Engineering an antibody Fv against a Deinococcus cupin domain-containing protein

The target is a cupin domain-containing protein from Deinococcus: MPKPEFKVVSAHAFIPPPLPATVQVEQDVLDLPAGICTGFHHHGGSGIETVLTGEVIVETRATATTPASSKTYKAGEAYVYPAGDVHNFCNMTTLPASYTAVLLLPNGAAPTTPDE

The starting Fv (heavy chain H:, light chain L:, each numbered sequentially; target residues take no prefix): VH: EVQLVQSGAEVKKPGSSVKVSCKASGYTDTNIFIHWVRQAPGQGLEWIGYIDIGDGKTKYAQKFQGRVTLTSDKSTSTAYMELSSLRSEDTAVYYCARLDKNYYAMDVWGQGTTVTVSS VL: DIQMTQSPSSLSASVGDRVTITCRASEHIQFALSWYQQKPGKVPKLLIYNAKFPYEGVPSRFSGSGSGTDFTLTISSLQPEDVATYYCQHRFDGIRTFGQGTRLEIK

Modelled complex:
Amino acid sequence: MPKPEFKVVSAHAFIPPPLPATVQVEQDVLDLPAGICTGFHHHGGSGIETVLTGEVIVETRATATTPASSKTYKAGEAYVYPAGDVHNFCNMTTLPASYTAVLLLPNGAAPTTPDE
Amino acid sequence: EVQLVQSGAEVKKPGSSVKVSCKASGYTDTNIFIHWVRQAPGQGLEWIGYIDIGDGKTKYAQKFQGRVTLTSDKSTSTAYMELSSLRSEDTAVYYCARLDKNYYAMDVWGQGTTVTVSS
Amino acid sequence: DIQMTQSPSSLSASVGDRVTITCRASEHIQFALSWYQQKPGKVPKLLIYNAKFPYEGVPSRFSGSGSGTDFTLTISSLQPEDVATYYCQHRFDGIRTFGQGTRLEIK
Repeated sequence: MPKPEFKVVSAHAFIPPPLPATVQVEQDVLDLPAGICTGFHHHGGSGIETVLTGEVIVETRATATTPASSKTYKAGEAYVYPAGDVHNFCNMTTLPASYTAVLLLPNGAAPTTPDE
Repeated sequence: EVQLVQSGAEVKKPGSSVKVSCKASGYTDTNIFIHWVRQAPGQGLEWIGYIDIGDGKTKYAQKFQGRVTLTSDKSTSTAYMELSSLRSEDTAVYYCARLDKNYYAMDVWGQGTTVTVSS
Repeated sequence: DIQMTQSPSSLSASVGDRVTITCRASEHIQFALSWYQQKPGKVPKLLIYNAKFPYEGVPSRFSGSGSGTDFTLTISSLQPEDVATYYCQHRFDGIRTFGQGTRLEIK
């Protein structure tokens, strides 16, 4: 029997681009049912989204410098993005998934904007 | 609850243009992605493009670039497809369809609009 | 553009048969594929989204599988009401292309 101990399960850091003197920090906890996607969207600020339970696939749109992609994120892993990054979070498994999102929103920036 | 109702059948001459409407009702979102798909008699489905009724953003299939124009009227929740320089091979049923963001697929379809191009 | 090739183009099967329809993408599209059913004289209906998930109200005899370039729609036990043309469609990177369709009839 393993003995109980404190441990760090996951930790993530990123360096955002320069921010104004004040920003809004938004934190969400999201539930993503089996087979459901968020839909493509982007945010008015940079952010980080960490999977808490289950698995999430992140699809991205092609940009001038990067091809379209998809990547699986498991519990404890995080997706970091700049403002304007167009992405779609999908649960391609048969079990529910959950994740957190932390956004750094310049004053007046829209938190989320849907895309096709 | 979401419904798409299209305008009536059109008979057109080669070289003219046609404008088909698609009115959306029963929605709760500010952004409504309306896709246009056509089907020539006895043929398969062919994607034309989409419009976001909310902000007017569009994308077109390469085959239709330059001949099709998608527009919208946000106040009436109506999308429009205009196809110019009509040819006989443009004779088809033209559908509008709504994209559902959770499934990311076309889950609600209009009844279709028959466009006949004949001399 | 990514091309979608379905096979067979048509088939005839008996009630109770297992039916398999395939769809091949010319490029890798991950799971970005849907299946639609169009019964004669009707508008298309969504059957399967994201390659394998049944849409609401779709009978359990319909299933989807595959990823990457090769995808399959299976009807485990064909019923008379399944007479239709079936279309796959990719949604990779904001562009959509339908396969040419597979016409299914009852013997």

All structures and binding outcomes here are computational predictions, and none has been measured in an experiment.

1. The first step combines H:F33W, H:Y50H, L:F31T and L:N50R. In the parent sequence, H:Phe33 lies against the target's tail, Pro114 to Glu116, and H:Tyr50 touches Glu116. L:Phe31 covers Ile57, Glu59, Cys90 and Met92, while L:Asn50 touches Met92. Computed for these replacements: much weaker binding to the target. The variant cannot be placed reliably, so its contacts are unknown. Threonine may be too small for the largely nonpolar patch under L:Phe31, but any of the four could be responsible. None is kept.

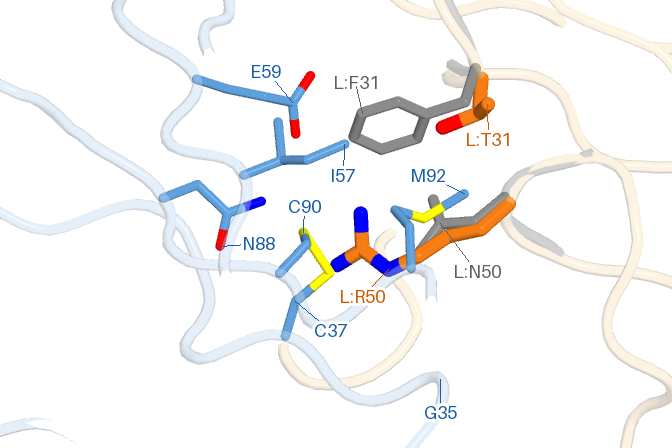
L:N50R and L:F31T, overlaid on the parent's pose near Ile57, Glu59, Cys90 and Met92, with old side chains gray, new ones orange and target residues blue. Throughout, dashed lines are the polar contacts of just the one model drawn; a bond that most other predictions lack is treated as absent in the text.

2. H:Y50M and L:Y49F replace two tyrosines. H:Tyr50 rests against Glu116, and the framework residue L:Tyr49 hydrogen-bonds to the backbone of Gly35. Predicted affinity for this variant goes down sharply, and the parent sequence stands. No dependable model of the complex emerges. Phenylalanine lacks tyrosine's hydroxyl, so a lost bond to Gly35 is one possible cause, and removal of the ring beside Glu116 is another.

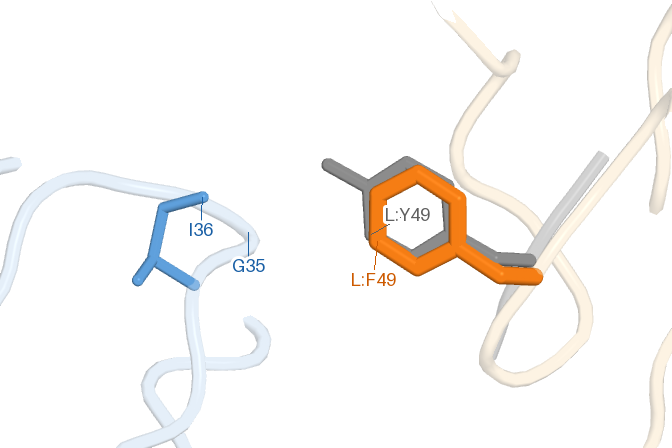
L:Y49F beside target residues Gly35 and Ile36.

3. Next come H:Y50F, H:Y104W, L:F31V and L:F53Y. H:Tyr50 touches Glu116, and H:Tyr104 contacts Gly39 and Phe40 while hydrogen-bonding to Arg61 and Glu116. L:Phe31 covers the patch around Ile57, and L:Phe53 meets Gly35 and Met92. As for this set, the binder ends up binding far worse in the prediction, and the set is dropped. Its placement is uncertain, but the result suggests that keeping residues aromatic or hydrophobic is not enough to preserve their fit.

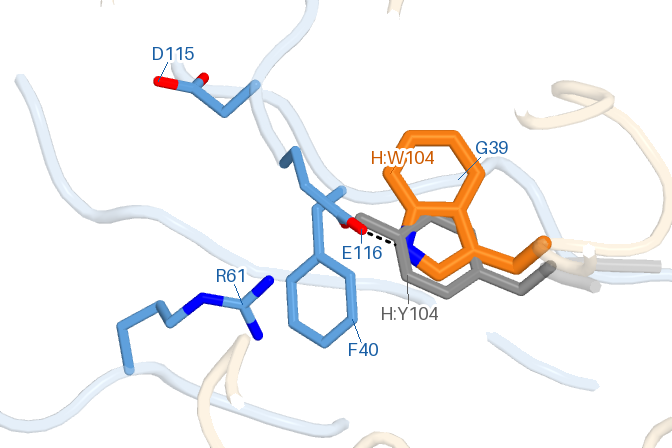
H:Y104W among target residues Gly39, Phe40, Arg61 and Glu116.

4. This step makes H:Y50D, H:N102T, L:N50S and L:F53L. H:Tyr50 touches Glu116, H:Asn102 leans on Ile36 and pairs its backbone with that of Cys37, and both light-chain residues touch Met92. If these replacements are applied, binding is expected to go down, so the parent sequence stays. The new contacts cannot be read with confidence. Aspartate may repel Glu116, and the smaller light-chain side chains may cover Met92 less well.

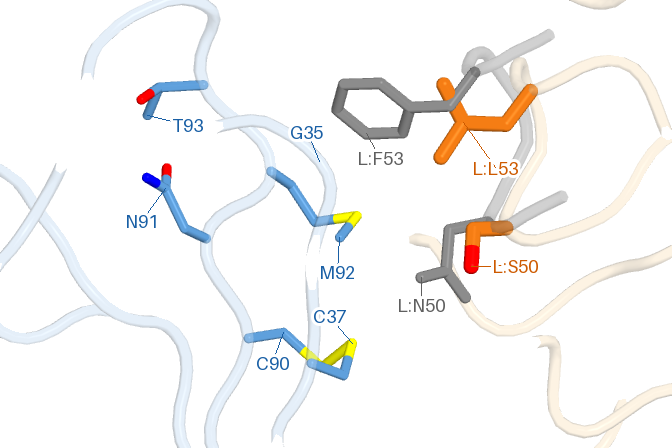
L:F53L and L:N50S near target residues Gly35, Cys90 and Met92.

5. H:K101I and L:G94W alter two residues that only graze the target, H:Lys101 along Cys37 to Gly39 and L:Gly94 at Arg61. For this variant, the computed binding affinity declines steeply, and neither replacement is retained. Without a trustworthy structure the cause is unclear. Tryptophan may not fit where glycine sits, or branched isoleucine may disturb the CDR-H3 loop.

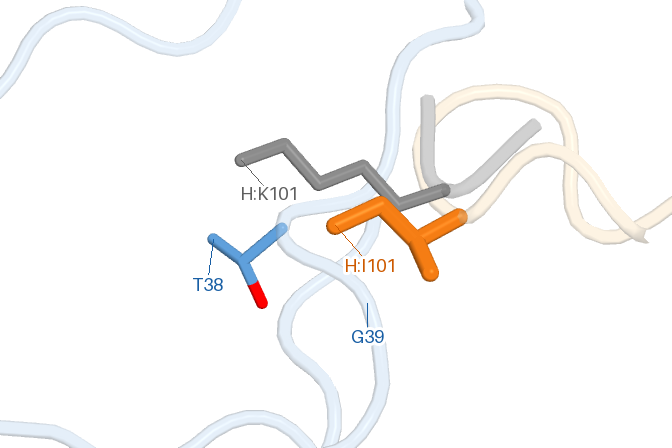
H:K101I beside target residues Thr38 and Gly39.

6. H:N31R, L:N50Y, L:D93I and L:G94N are made together. H:Asn31 touches Pro114, L:Asn50 touches Met92, and L:Gly94 brushes Arg61. L:Asp93 contacts Ala68 and hydrogen-bonds to the backbone of Ala62. With these applied, binding is predicted to be greatly reduced, and the parent sequence is unchanged. The variant has no well-defined position on the target. An isoleucine side chain cannot make the bond to Ala62, which may be part of the cost.

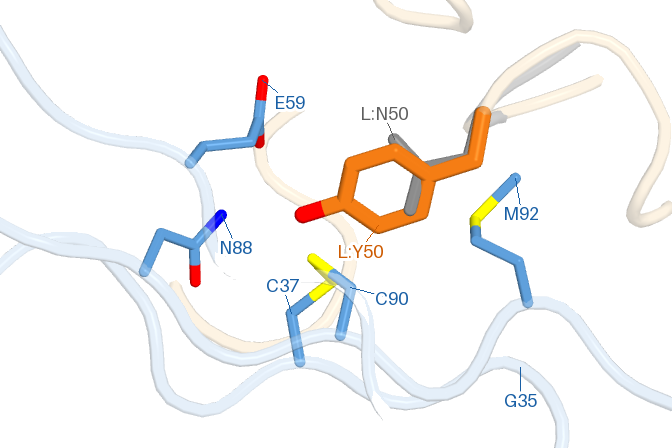
L:N50Y near target residues Cys37, Cys90 and Met92.

7. H:N31F puts a ring in place of the asparagine against Pro114, and L:F53Y adds a hydroxyl to the ring against Gly35 and Met92. Computed for the pair: much weaker binding, so both are discarded. No reliable geometry is available to explain it. L:F53Y also appears in step 3, which hints that the hydroxyl is poorly accommodated, although other replacements accompany it both times.

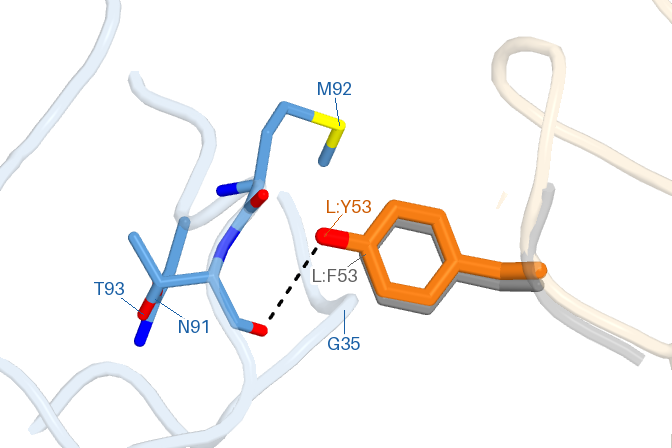
L:F53Y beside target residues Gly35, Asn91, Met92 and Thr93.

8. H:F33R replaces the ring lying along Pro114 to Glu116, and L:D93G removes the side chain beside Ala62 and Ala68. Predicted affinity for this variant goes far down, and the parent sequence is retained. The model cannot settle on a bound arrangement. Arginine might seem suited to the acidic tail, but any attraction apparently fails to offset the loss of the ring, the aspartate or both.

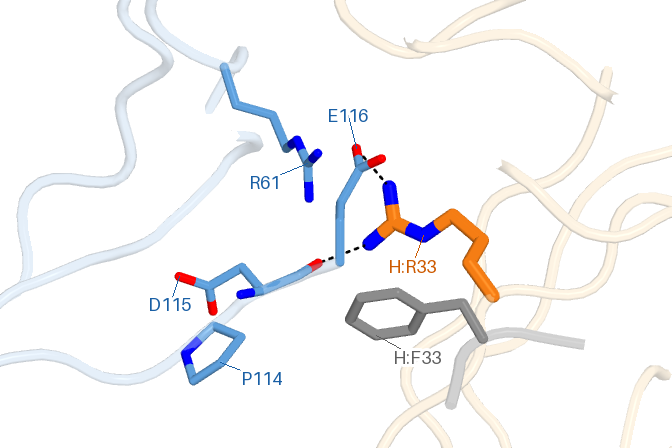
H:F33R near target residues Arg61, Pro114, Asp115 and Glu116.

9. H:T30A changes a residue with no lasting target contact, and H:N102Q lengthens the amide side chain against Ile36. As for this pair, the binder ends up binding better in the prediction, and the variant becomes the parent sequence. H:Ala30 likewise makes no steady contact, H:Gln102 keeps both the Ile36 contact and the backbone bond with Cys37, and H:Tyr104 loses its hydrogen bond to Glu116. These contacts do not explain the gain, and neither replacement can be credited alone.

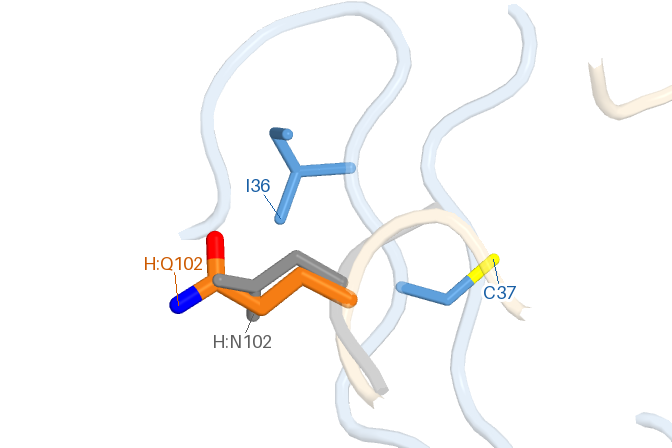
H:N102Q beside target residues Ile36 and Cys37.

10. H:Y104W and L:F31V now return as a pair. H:Tyr104 contacts Gly39, Phe40 and Glu116 and bonds to the Asp115 backbone, while L:Phe31 spans Ile57, Glu59, Cys90 and Met92. If the pair is applied, binding is expected to go down markedly, so it is set aside. H:Trp104 keeps similar neighbors and bonds to Glu116, but L:Val31 reaches only Met92. H:Leu99 loses contact with Glu116, L:Lys52 no longer rests on Met92, and H:Lys59 approaches the like-charged Arg61. Uncovering the patch around Ile57 is a likely cost, though the bulkier tryptophan may contribute.

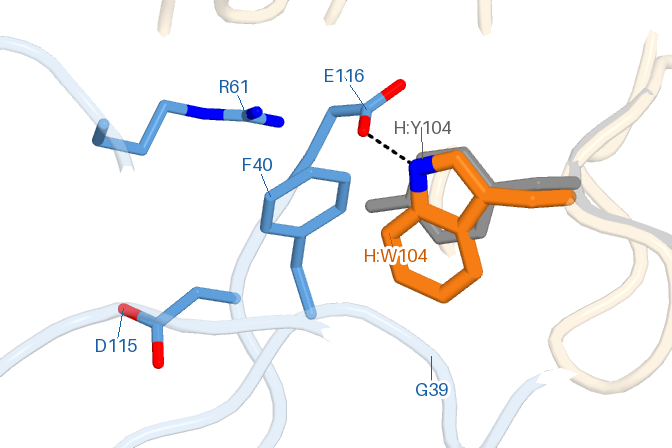
H:Y104W among target residues Gly39, Phe40, Asp115 and Glu116.

11. L:A32M enlarges an alanine that lies just within reach of Glu59. For the L:A32M variant, the modelled binding affinity declines, and alanine stays. Methionine does press against Glu59, but L:Tyr49 loses its bond to Gly35, L:Lys52 loses its packing against Met92, and L:Arg96 comes close to Arg61, another positive charge. The added bulk seems to shift the light chain, gaining one contact at the expense of better ones.

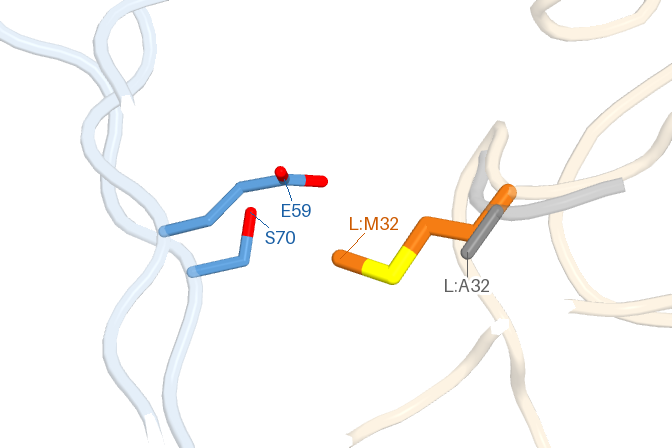
L:A32M near target residues Glu59 and Ser70.

12. This step combines H:Y50Q, H:L99I, L:Y49T and L:F53S. Both heavy-chain residues touch Glu116, L:Tyr49 bonds to the Gly35 backbone, and L:Phe53 covers Gly35 and Met92. With all four applied, predicted binding is strongly reduced, and none is carried forward. The complex is too uncertain to inspect, but removing three aromatic rings plausibly leaves gaps in two separate parts of the interface.

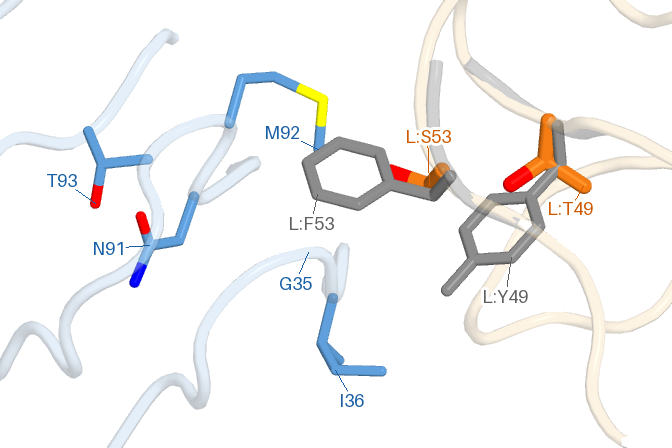
L:F53S and L:Y49T near target residues Gly35, Ile36 and Met92.

13. H:H35R and L:D93L replace two hydrogen-bonding residues: H:His35 bonds to Glu116, and L:Asp93 to the Ala62 backbone. Computed for these two: far weaker binding, leaving the parent sequence in place. No credible bound structure results. Arginine may be too long for the histidine's space despite its favorable charge, and leucine, although close to aspartate in shape, has no polar side-chain atoms to offer Ala62.

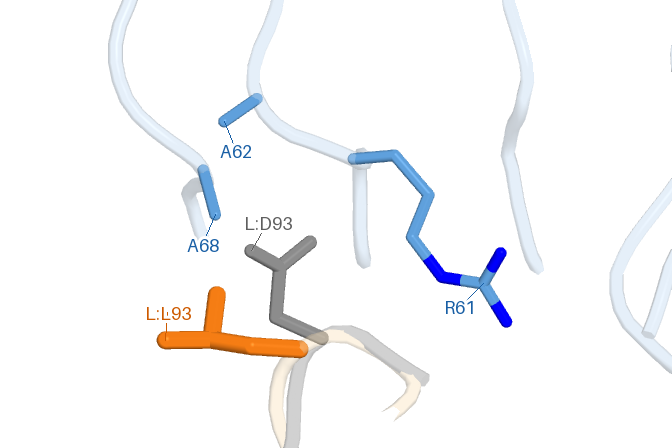
L:D93L beside target residues Arg61, Ala62 and Ala68.

14. H:K101R exchanges one positive side chain for another, at a position that only skims Cys37, Thr38, Gly39 and Pro114. Predicted affinity for the H:K101R variant goes up greatly, and it becomes the parent sequence. H:Arg101 settles against Gly39 and Pro114, pairs its backbone with that of Gly39, and hydrogen-bonds to the Phe40 backbone. Since the charge is unchanged, the gain probably comes from arginine's reach and its flat guanidinium group, which offers several hydrogen-bond donors. One residue now bridges the target's Gly39 loop and its tail.

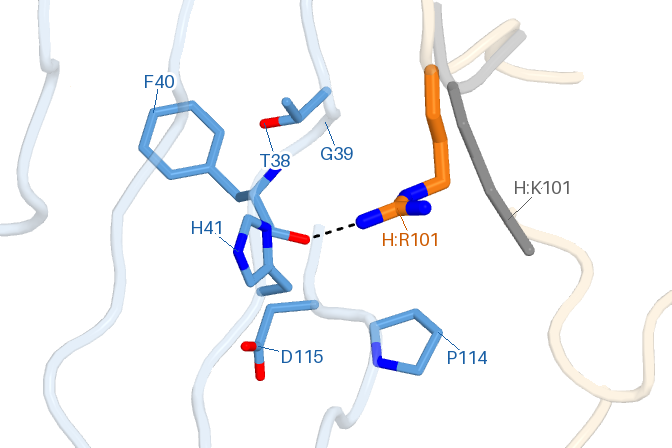
H:K101R among target residues Gly39, Phe40, Pro114 and Asp115.

15. H:F33H and L:F31S put polar residues in place of the ring along Pro114 to Glu116 and the ring over Ile57, Glu59, Cys90 and Met92. As for this variant, the binder ends up binding far worse in the model, and both phenylalanines stay. H:His33 bonds to the Glu116 backbone but gives up Pro114 and Asp115, and L:Ser31 touches only Met92. H:Arg101 and H:Tyr104 gain bonds to the target's backbone, while H:His35 and H:Leu99 lose hold of Glu116. The new hydrogen bonds apparently cannot repay the lost packing.

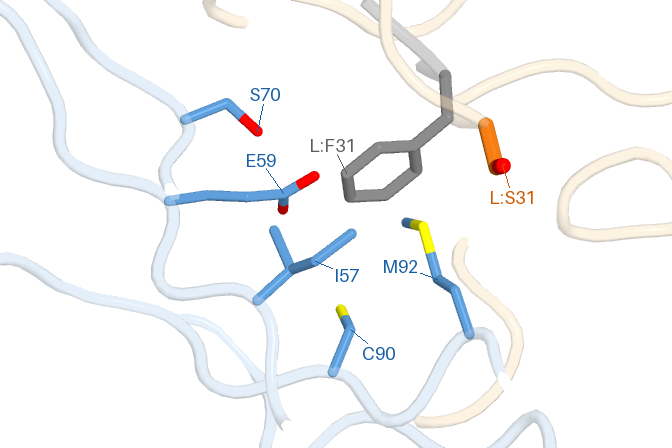
L:F31S near target residues Ile57, Glu59, Cys90 and Met92.

16. H:D52K, H:G54S and H:D55S change three CDR-H2 residues without steady target contacts, and H:Y104M replaces the tyrosine that touches Gly39, Phe40 and Glu116 and bonds to the Asp115 backbone. If these are applied, binding is expected to go up, and all four are kept. H:Lys52 hydrogen-bonds to the Pro114 backbone, H:Met104 lies against Cys37 and Phe40, and neither serine engages the target. Removing two negative charges and adding a positive one may suit the acidic tail, and flexible methionine may suit its nonpolar neighbors, but their shares cannot be separated.

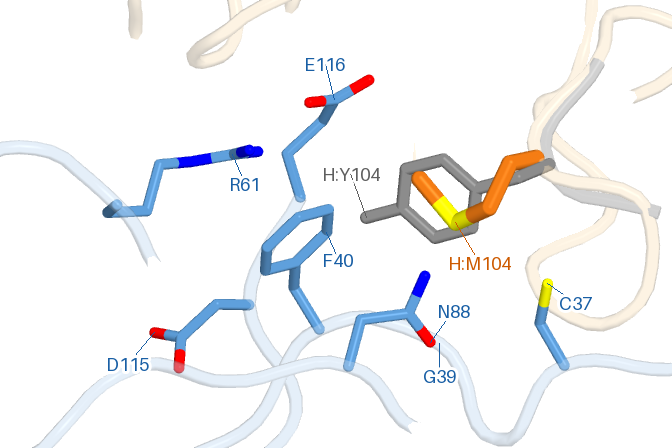
H:Y104M among target residues Cys37, Gly39, Phe40 and Glu116.

The best design carries H:T30A, H:D52K, H:G54S, H:D55S, H:K101R, H:N102Q and H:Y104M, with the light chain unchanged. Its interface is modelled with confidence, and it is predicted to bind far better than the starting Fv.

Its sequence: VH: EVQLVQSGAEVKKPGSSVKVSCKASGYTDANIFIHWVRQAPGQGLEWIGYIKISSGKTKYAQKFQGRVTLTSDKSTSTAYMELSSLRSEDTAVYYCARLDRQYMAMDVWGQGTTVTVSS VL: DIQMTQSPSSLSASVGDRVTITCRASEHIQFALSWYQQKPGKVPKLLIYNAKFPYEGVPSRFSGSGSGTDFTLTISSLQPEDVATYYCQHRFDGIRTFGQGTRLEIK

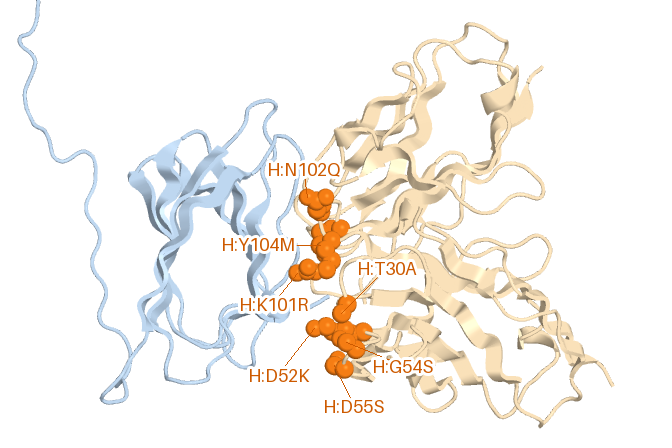
The whole final complex, with the target pale blue, the binder pale orange and the side chains that differ from the start as orange spheres.

The predictions favor a binder that holds three regions of this target. At the acidic tail, they favor the ring of H:Phe33 along Pro114 to Glu116, with Glu116 enclosed by H:Tyr50 and H:Leu99, hydrogen-bonded by H:His35 and salt-bridged by L:Arg96. A less acidic CDR-H2 containing H:Lys52 may also help.

Along Gly35 to Phe40, they favor backbone pairing with CDR-H3 and arginine at H:101, the only gain traced to a single replacement. H:Gln102 and H:Tyr103 cover Ile36, nonpolar H:Met104 meets Cys37 and Phe40, and L:Tyr49 bonds to Gly35.

Around Ile57 and Met92, they favor the broad hydrophobic rings of L:Phe31 and L:Phe53, supported by a salt bridge from L:Arg91 to Glu59 and a hydrogen bond from L:Asp93 to Ala62.

The predictions argue against extra bulk at L:32 and, less directly because those replacements come in groups, against shrinking L:Phe31 or replacing H:Phe33, H:Tyr50, L:Tyr49, L:Phe53 or L:Asp93. They favor keeping these contacts while refining the heavy-chain loops around them.